The target, a two-component response regulator from Fulvivirga: MLVDDNEIDIFINQKILEFNRFAKKLLTFNSGRTALDYLGSSALEDLPEVIFLDLNMPVIDGFRFLYEFSKFPEKIKKKSSIVILTSSDNLRDKEKVKVNVDVIQFLSKPLNDQKVDKIRMMLQKV

The starting design, a 92-residue minibinder: SEEEARIHADYPLKQERLGLAYQVGQGALAELTARVRAEKAKVPPGSPLDRKLNRQLAQLRRYSRKAAADLPKNKARLHRDFLRDLREARSQ

Predicted complex (target, then binder):
């Protein structure tokens, strides 16, 4: 799942994820509200394993998204790991999300081959 | 050993994949740049939409330059990993 209001970032990151065959099904949302509504209303088998989340979004920013996500039942939260994908210029945001147990990694935009491989390896628990 | 042979066989494939990933990324950036330039040509200069399109073009240029700057770093990392893997396989 990609959650980002920037259509350029969605397009580029979608292309990189598709090239790397990272996911069988790729969902894209251009707002935190619609992404949260999907997570709250979908069956467990339809939930994403990985959420790439932008911090800087209108109406519901990435920090508000993390807060709302933390309120979901544990069975939903266990299905999805969150990767923060944001501009590299905001190191203060990295410190703010560092303590969030649902976030497995903080990455700068855009994705690349190496960043995708890093996330794939982190999801393999061997 | 078979492990050394596998490492030697995999390295050129990993080099090729790194180059292809770079070309895919640059191709996508070029496609978006062309789309934004085409839209910009239809919009009054200095309008709010024109300023948004200019910010998008600046973002696309930054991403292209960053990918180009990262490519030699990523190639160097791939080579270091290759040498390390050979060294470990030979120490066994």
């Amino acid at each position: 799942m990609l959650v980002d209001d920037n259509e350029i970032d969605i397009f580029i990151n979608q292309k990189i994820l598709e090239f790397n065959r990272f996911a069988k099904k790729l969902l894209t949302f251009n707002s935190g509200r619609t992404a949260l509504d999907y997570l709250g209303s979908s069956a467990l088998e339809d939930l994403p394993e990985v959420i790439f989340l932008d911090l800087n979004m209108p109406v519901i920013d990435g920090f508000r998204f993390l807060y709302e996500f933390s309120k979901f039942p544990e069975k939903i939260k266990k299905k999805s790991s969150i990767v923060i994908l944001t501009s590299s210029d905001n190191l203060r945001d990295k410190e703010k999300v560092k303590v969030n147990v649902d976030v497995i990694q903080f990455l700068s935009k855009p994705l690349n081959d190496q960043k995708v491989d890093k996330i794939r390896m982190m999801l393999q628990k061997v | 050993s078979e492990e050394e042979a596998r490492i030697h066989a995999d390295y050129p494939l990993k080099q090729e994949r790194l180059g292809l990933a770079y070309q895919v990324g640059q191709g996508a950036l070029a496609e978006l740049t062309a789309r934004v330039r085409a839209e910009k040509a239809k919009v009054p200069p200095g309008s709010p939409l024109d300023r948004k399109l200019n910010r998008q073009l600046a973002q696309l240029r930054r991403y292209s330059r960053k990918a180009a700057a990262d490519l030699p770093k990523n190639k160097a990392r791939l080579h270091r990993d290759f040498l390390r893997d050979l060294r470990e396989a030979r120490s066994q």

The site centered on a target helix that displays a hydrophobic stripe of Ile8, Phe11, Ile12, Ile16 and Phe19. Polar residues flank the stripe, with Asn6, Glu7 and Asp9 at one end and Asn20 at the other. Alongside it, a loop containing Pro110 leads into a helix bearing Asp113, Gln114 and Asp117. The binder laid its first helix along the stripe, while its second ran from the target's Ile8 toward Gln114.

All the structures and binding effects described here were computed, and none was measured.

## Design 1: N74D

Asn74, on the binder's second helix, rested against the target's Gln114 and hydrogen-bonded to it. Carrying N74D, the binder was predicted to bind about as well as the starting design. Aspartate kept the packing without the hydrogen bond, and the binder's Arg77 also came to rest on Gln114. The bond seemed dispensable, and the starting design stayed in place.

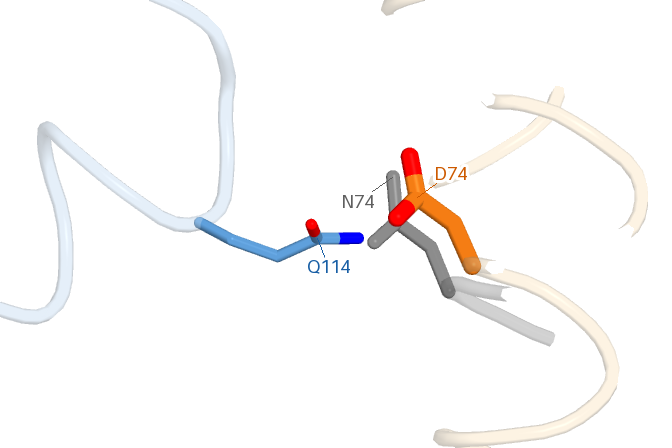
N74D beside the target's Gln114, with the old side chain in gray, the new one in orange and the target in blue. Dashes in these pictures mark polar contacts in a single prediction; the discussion ignores those that don't recur across predictions.

## Design 2: N74H

N74H replaced the same asparagine, the partner of the target's Gln114, with a ring. According to the structural model, binding was essentially unaffected, and the substitution was not kept. Histidine also touched Gln114 without hydrogen-bonding to it, suggesting a position that accepts quite different polar side chains.

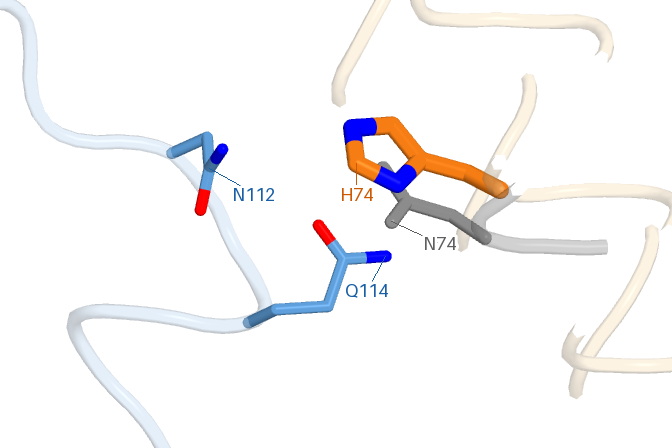
N74H with the target's Asn112 and Gln114.

## Design 3: R17V and A28V

On the binder's first helix, Arg17 hydrogen-bonded to the target's Asn20 and formed a salt bridge with Asp113, while Ala28 lay against the target's Lys15. The prediction for R17V with A28V was unfavorable, and the pair was dropped. The binder could no longer be placed reliably on the target. Valine cannot make arginine's polar contacts and may be too bulky at position 28, but either change could have been responsible.

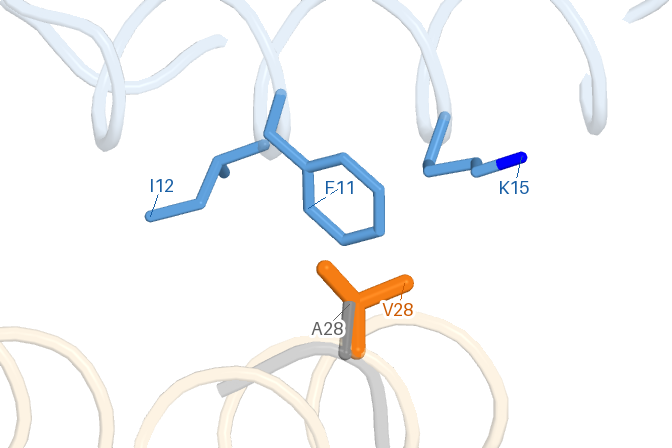
A28V with the target's Phe11, Ile12 and Lys15.

## Design 4: A21M

The binder's Ala21 was tucked against the target's Phe19 and Asp113. What A21M did, basically, was reduce predicted binding, so alanine stayed. No trustworthy model of the complex emerged. A plausible reading is that the two proteins approach too closely here to admit a long side chain.

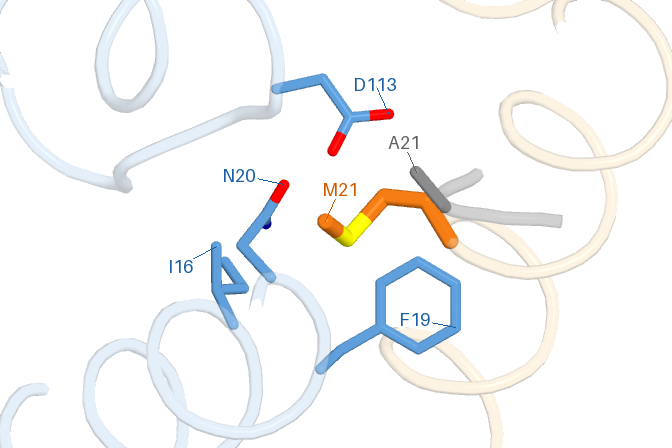
A21M among the target's Ile16, Phe19, Asn20 and Asp113.

## Design 5: Y63L

Tyr63, on the binder's second helix, touched the target's Asp9 and Pro110 and hydrogen-bonded to the aspartate. With Y63L, the design was expected to be a weaker binder than the start and was set aside. Its position on the target became uncertain. Leucine may lack the reach and broad, flat surface that tyrosine offers between the target's helix and loop.

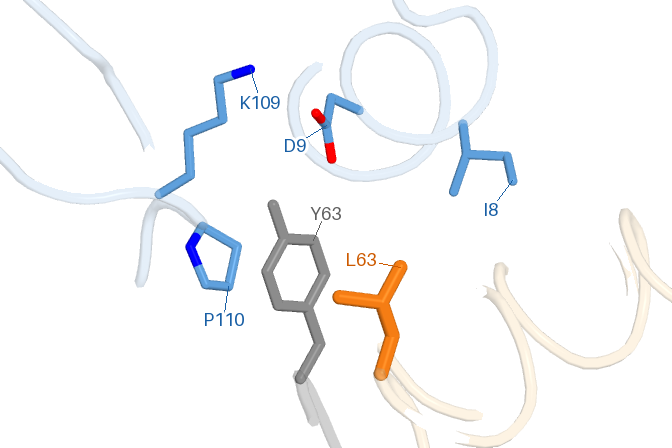
Y63L with the target's Ile8, Asp9, Lys109 and Pro110.

## Design 6: R35I and Q59L

The binder's Arg35 only grazed the target's Phe11, whereas Gln59 hydrogen-bonded to the target's Asn6 and Asp9 and leaned on Ile8. In the model, R35I and Q59L together decreased binding, and neither was retained. There was no dependable bound structure to inspect. Leucine cannot replace glutamine's hydrogen bonds, which makes Q59L a suspect, though it was not tested alone.

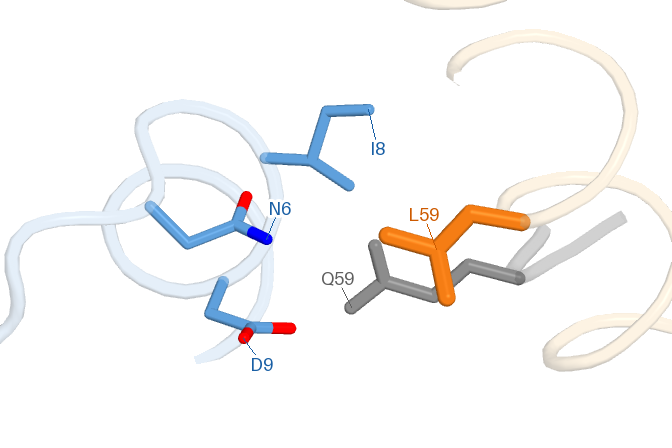
Q59L with the target's Asn6, Ile8 and Asp9.

## Design 7: L32F

Leu32, on the binder's first helix, sat against the target's Ile8 and Phe11. The computed effect of L32F was strongly favorable, making this the best design so far. Phenylalanine kept both contacts and also reached the target's Glu7. Its larger aromatic surface probably covered this end of the hydrophobic stripe more fully.

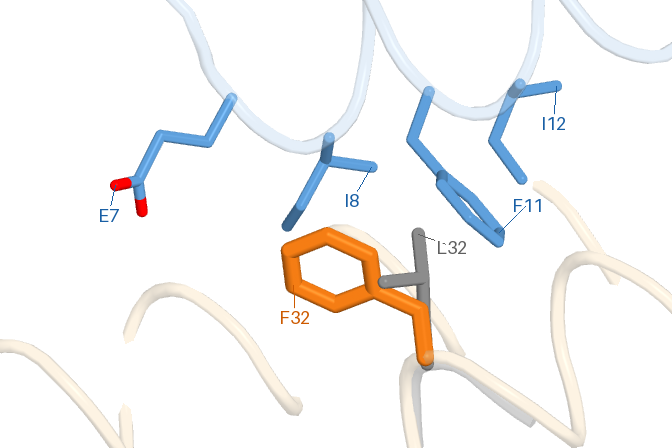
L32F with the target's Glu7, Ile8, Phe11 and Ile12.

## Design 8: L60W

With Phe32 carried forward, L60W enlarged a binder leucine that met the target's Ile8 from the second helix. What it did was cut predicted binding sharply, and leucine stayed. The model found no convincing way to seat the binder. Ile8 already had binder residues 32, 56 and 59 around it, so there was probably too little room for tryptophan.

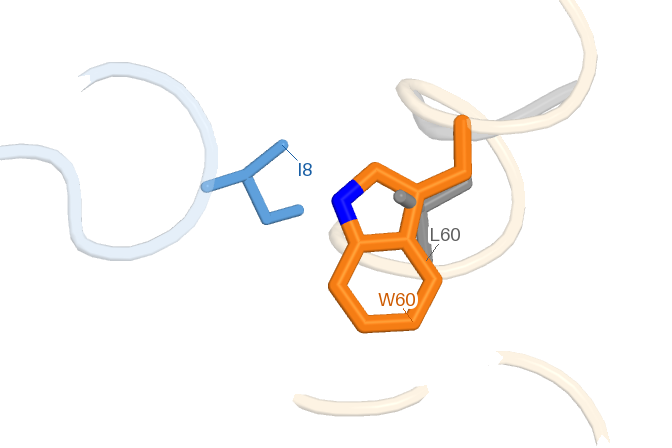
L60W laid onto the earlier design's pose, beside the target's Ile8.

## Design 9: L18T and A21T

The binder's Leu18 just brushed the target's Gln114, and Ala21 lay against the target's Phe19 and Asp113. Carrying L18T and A21T, the binder was predicted to bind more strongly than with L32F alone, and it became the best design so far.

Thr18 hydrogen-bonded to the target's Asp113, while Thr21 hydrogen-bonded to Asn20 and touched Asn112 and Asp113. Elsewhere, the binder's Val24 and Ala28 gained packing, Arg17 lost its salt bridge to Asp113, and Tyr63 lost contact with Pro110. Short hydroxyl-bearing side chains seem to suit this close, polar patch, although the credit cannot be divided between them.

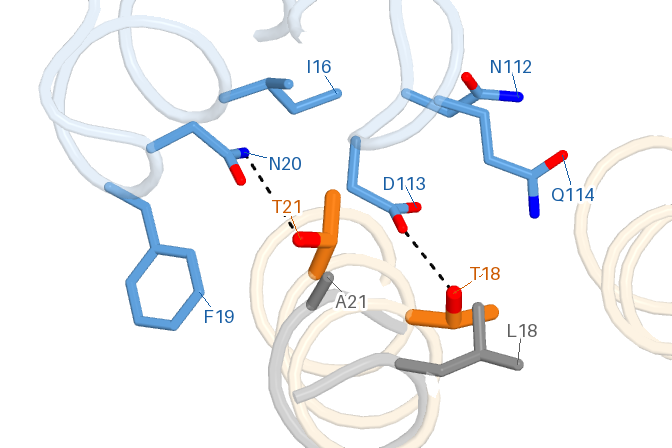
L18T and A21T with the target's Ile16, Phe19, Asn20, Asn112, Asp113 and Gln114.

## Design 10: R17Y and F32M

The binder's Arg17 now hydrogen-bonded to the target's Asn20 and paired with Asp117, close to the like charge of Arg120. Its Phe32 covered the target's Glu7, Ile8 and Phe11. According to the model, R17Y with F32M decreased binding, and both were discarded.

Tyr17 touched the target's Phe19 and hydrogen-bonded to Asn20, but the salt bridge disappeared, as did the bond from the binder's Thr21 to Asn20. Met32 reached only Ile8 and Phe11. The cost could have come from losing the charge, the ring at position 32, or both.

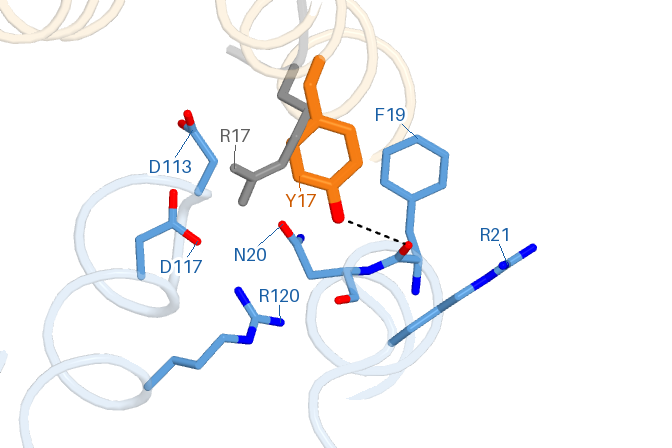
R17Y with the target's Phe19, Asn20, Arg21, Asp113, Asp117 and Arg120.

## Design 11: L60M

L60M put an unbranched, flexible chain in place of the binder leucine resting on the target's Ile8. The predicted effect was unfavorable, so Leu60 remained. Methionine still touched Ile8, and the contacts do not explain the decline. Together with the tryptophan result, it suggests a preference for leucine's compact shape.

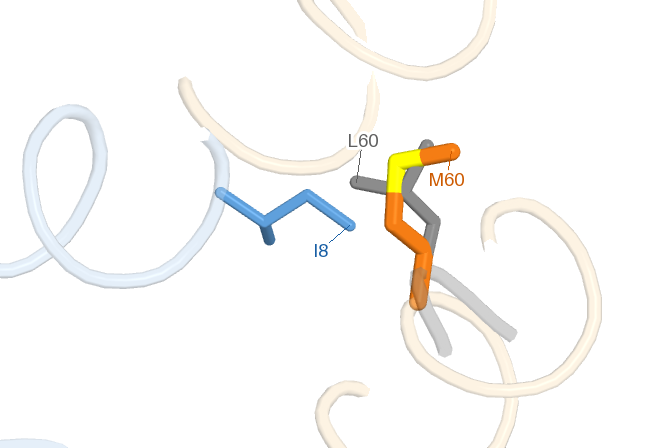
L60M beside the target's Ile8.

## Design 12: K75N

Lys75, on the binder's second helix, made only glancing contact with the target's Gln114. K75N basically left predicted binding as it was and was not carried forward. Asparagine was just as marginal, probably because this position lies at the fringe of the site. A new contact between the binder's Thr21 and the target's Ile16 brought no evident benefit.

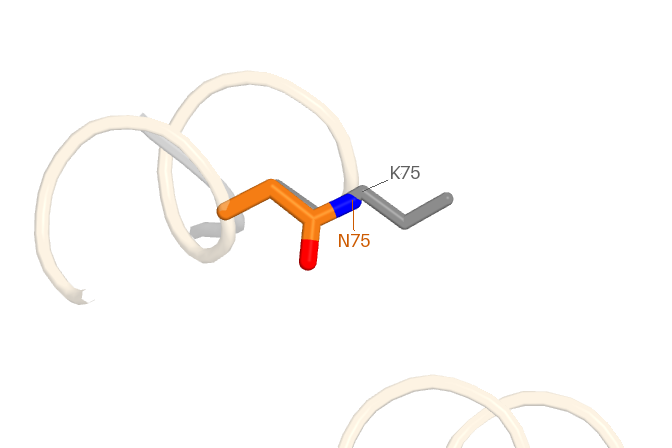
K75N, with no target residue near enough to be drawn.

## Design 13: L29A

Leu29, on the binder's first helix, pressed against the target's Ile12. Carrying L29A, the design was expected to be a stronger binder, and it took over as the best design so far.

Alanine itself hardly reached Ile12, but the binder's Ala28 and Tyr63 both now packed against that residue. Tyr63 also regained the target's Pro110 while giving up Asp9, hydrogen bond included. Trimming the leucine may have let its neighbors settle more snugly onto the hydrophobic surface.

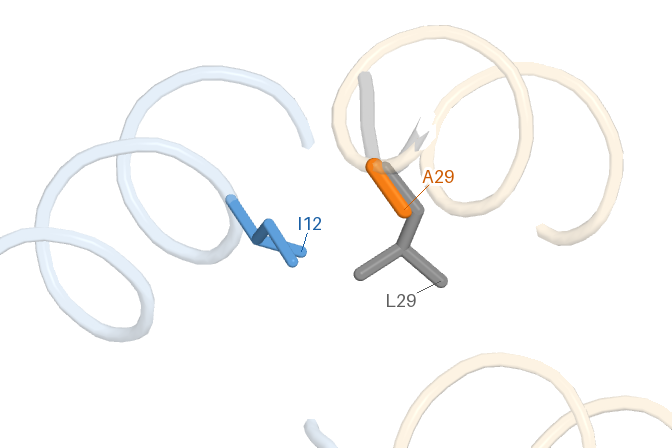
L29A beside the target's Ile12.

## Design 14: F32Y

F32Y added a hydroxyl to the binder ring that lay against the target's Glu7, Ile8 and Phe11. The model showed binding about unchanged, and phenylalanine was retained. Tyrosine kept Ile8 and Phe11 but lost Glu7, which suggests that the ring's value came mainly from its hydrophobic partners.

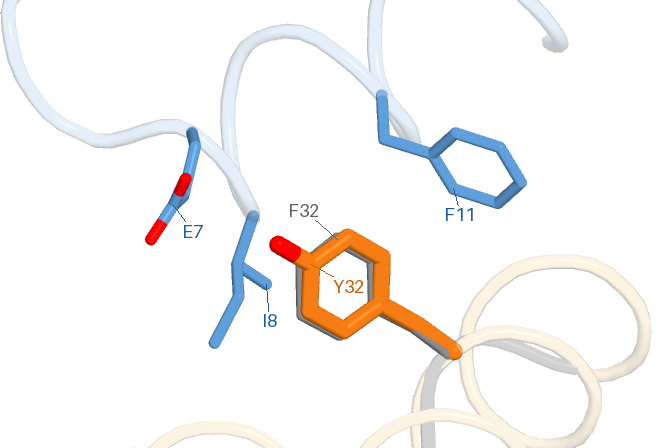
F32Y with the target's Glu7, Ile8 and Phe11.

## Design 15: R77E and L78V

The binder's Arg77 and Leu78 both skimmed the target's Gln114. R77E with L78V had no appreciable predicted effect, and the pair was not adopted. Both new side chains packed against Gln114. As at positions 74 and 75, the details around this glutamine seemed to matter little, even with a charge reversed.

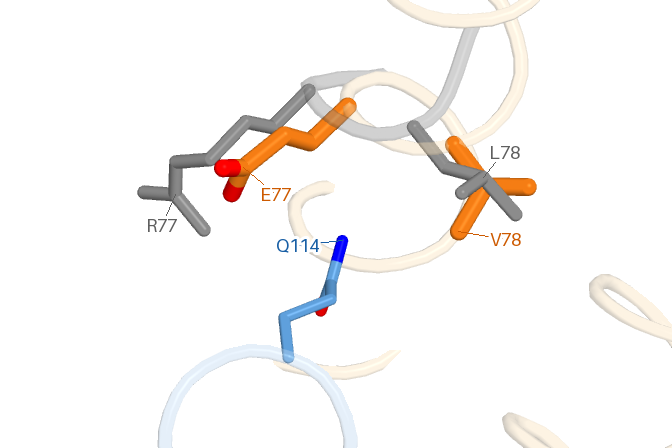
R77E and L78V with the target's Gln114.

## Design 16: Q56K

Gln56, on the binder's second helix, hydrogen-bonded to the target's Glu7 and touched Ile8. In essence, Q56K left computed binding where it was, so glutamine stayed. Lys56 kept the Ile8 contact and formed a salt bridge with Glu7, but the binder's Lys52 lost its own bridge to that glutamate. One lysine apparently just took over from another.

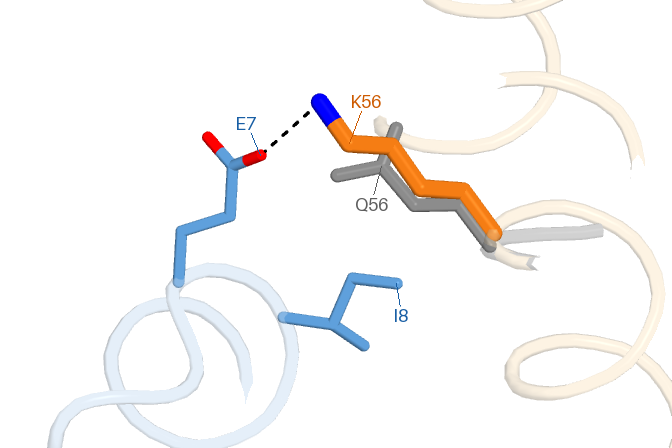
Q56K with the target's Glu7 and Ile8.

## Design 17: T18K and F32H

The binder's Thr18 hydrogen-bonded to the target's Asp113, and Phe32 lay across the target's Glu7, Ile8 and Phe11. With T18K and F32H, the binder was predicted to be weaker than the best design so far, and neither change was kept.

Lys18 formed a salt bridge with Asp113 and a hydrogen bond to the target's Gln114, while His32 touched Ile8 and Phe11. The binder's Lys52 and Asn74 lost their respective links to Glu7 and Gln114. Histidine's smaller, more polar ring may be a poor match for the stripe, though the lysine could also have contributed.

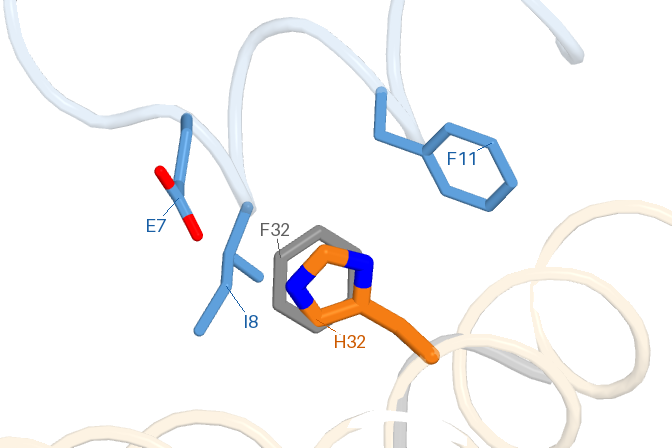
F32H with the target's Glu7, Ile8 and Phe11.

## Design 18: T18L and G25Y

T18L put leucine back where the binder's threonine bonded to the target's Asp113, and G25Y replaced a first-helix glycine that scarcely met the target's Ile12 and Ile16. According to the model, the pair decreased binding, and it was rejected.

Tyr25 packed against the target's Ile12, Ile16 and Pro110, and the binder's Tyr63 recovered its bond to Asp9. However, the Asp113 hydrogen bond vanished, along with those from the binder's Thr21 to Asn20 and Gln59 to Asp9. The added packing may not have repaid those losses, but neither substitution was isolated.

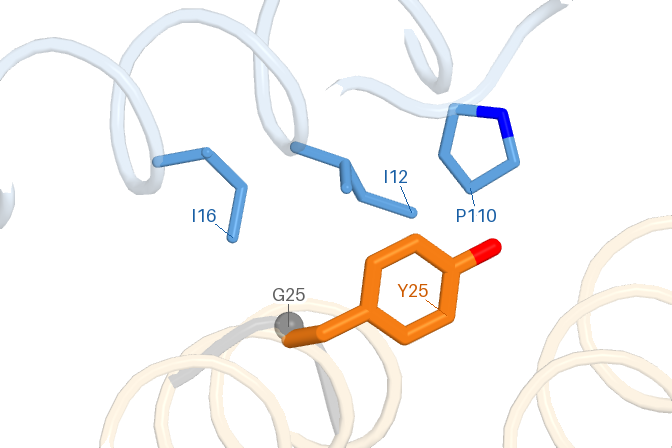
G25Y with the target's Ile12, Ile16 and Pro110.

## What this target wants from a binder

The best design overall was design 13, which combined L18T, A21T, L29A and L32F. It had a confidently modelled interface and was predicted to bind far better than the start.

Its sequence: SEEEARIHADYPLKQERTGLTYQVGQGAAAEFTARVRAEKAKVPPGSPLDRKLNRQLAQLRRYSRKAAADLPKNKARLHRDFLRDLREARSQ

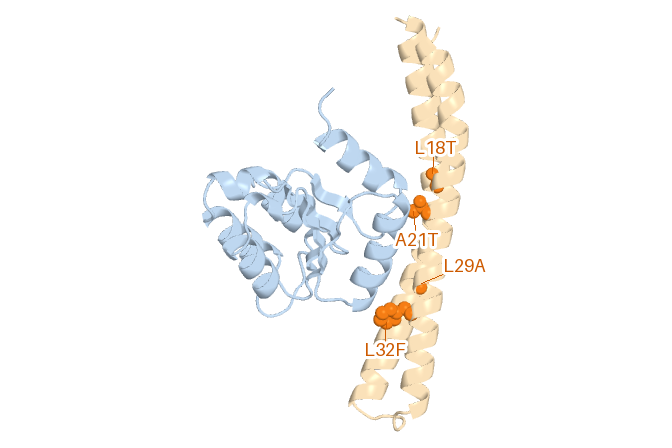
The whole final complex, with the target in pale blue, the binder in pale orange and the side chains that differ from the start as orange spheres.

The predictions favor a close fit over the target's hydrophobic stripe. The clearest preference is for phenylalanine or tyrosine at binder position 32, against the target's Ile8 and Phe11. They also favor leucine at 60 beside Ile8, tyrosine at 63 against Ile12 and Pro110, and a small residue at 29. The binder's Leu20, Val24 and Ala28 continue the packing along the stripe.

Around the stripe, the predictions favor polar partners, though this evidence comes from paired substitutions. Threonines at binder positions 18 and 21 meet the target's Asp113 and Asn20, arginine at 17 meets Asn20 and Asp117, and glutamine at 59 meets Asn6 and Asp9. The changes tried at 56, 74, 75, 77 and 78 made little difference.

The models argue against methionine at binder position 21, methionine or tryptophan at 60, and leucine at 63. More tentatively, they discourage swapping those polar partners for hydrophobic residues. An added contact is a poor guide by itself, since new salt bridges and extra packing appeared in designs that fared no better, while shortening one leucine improved predicted binding.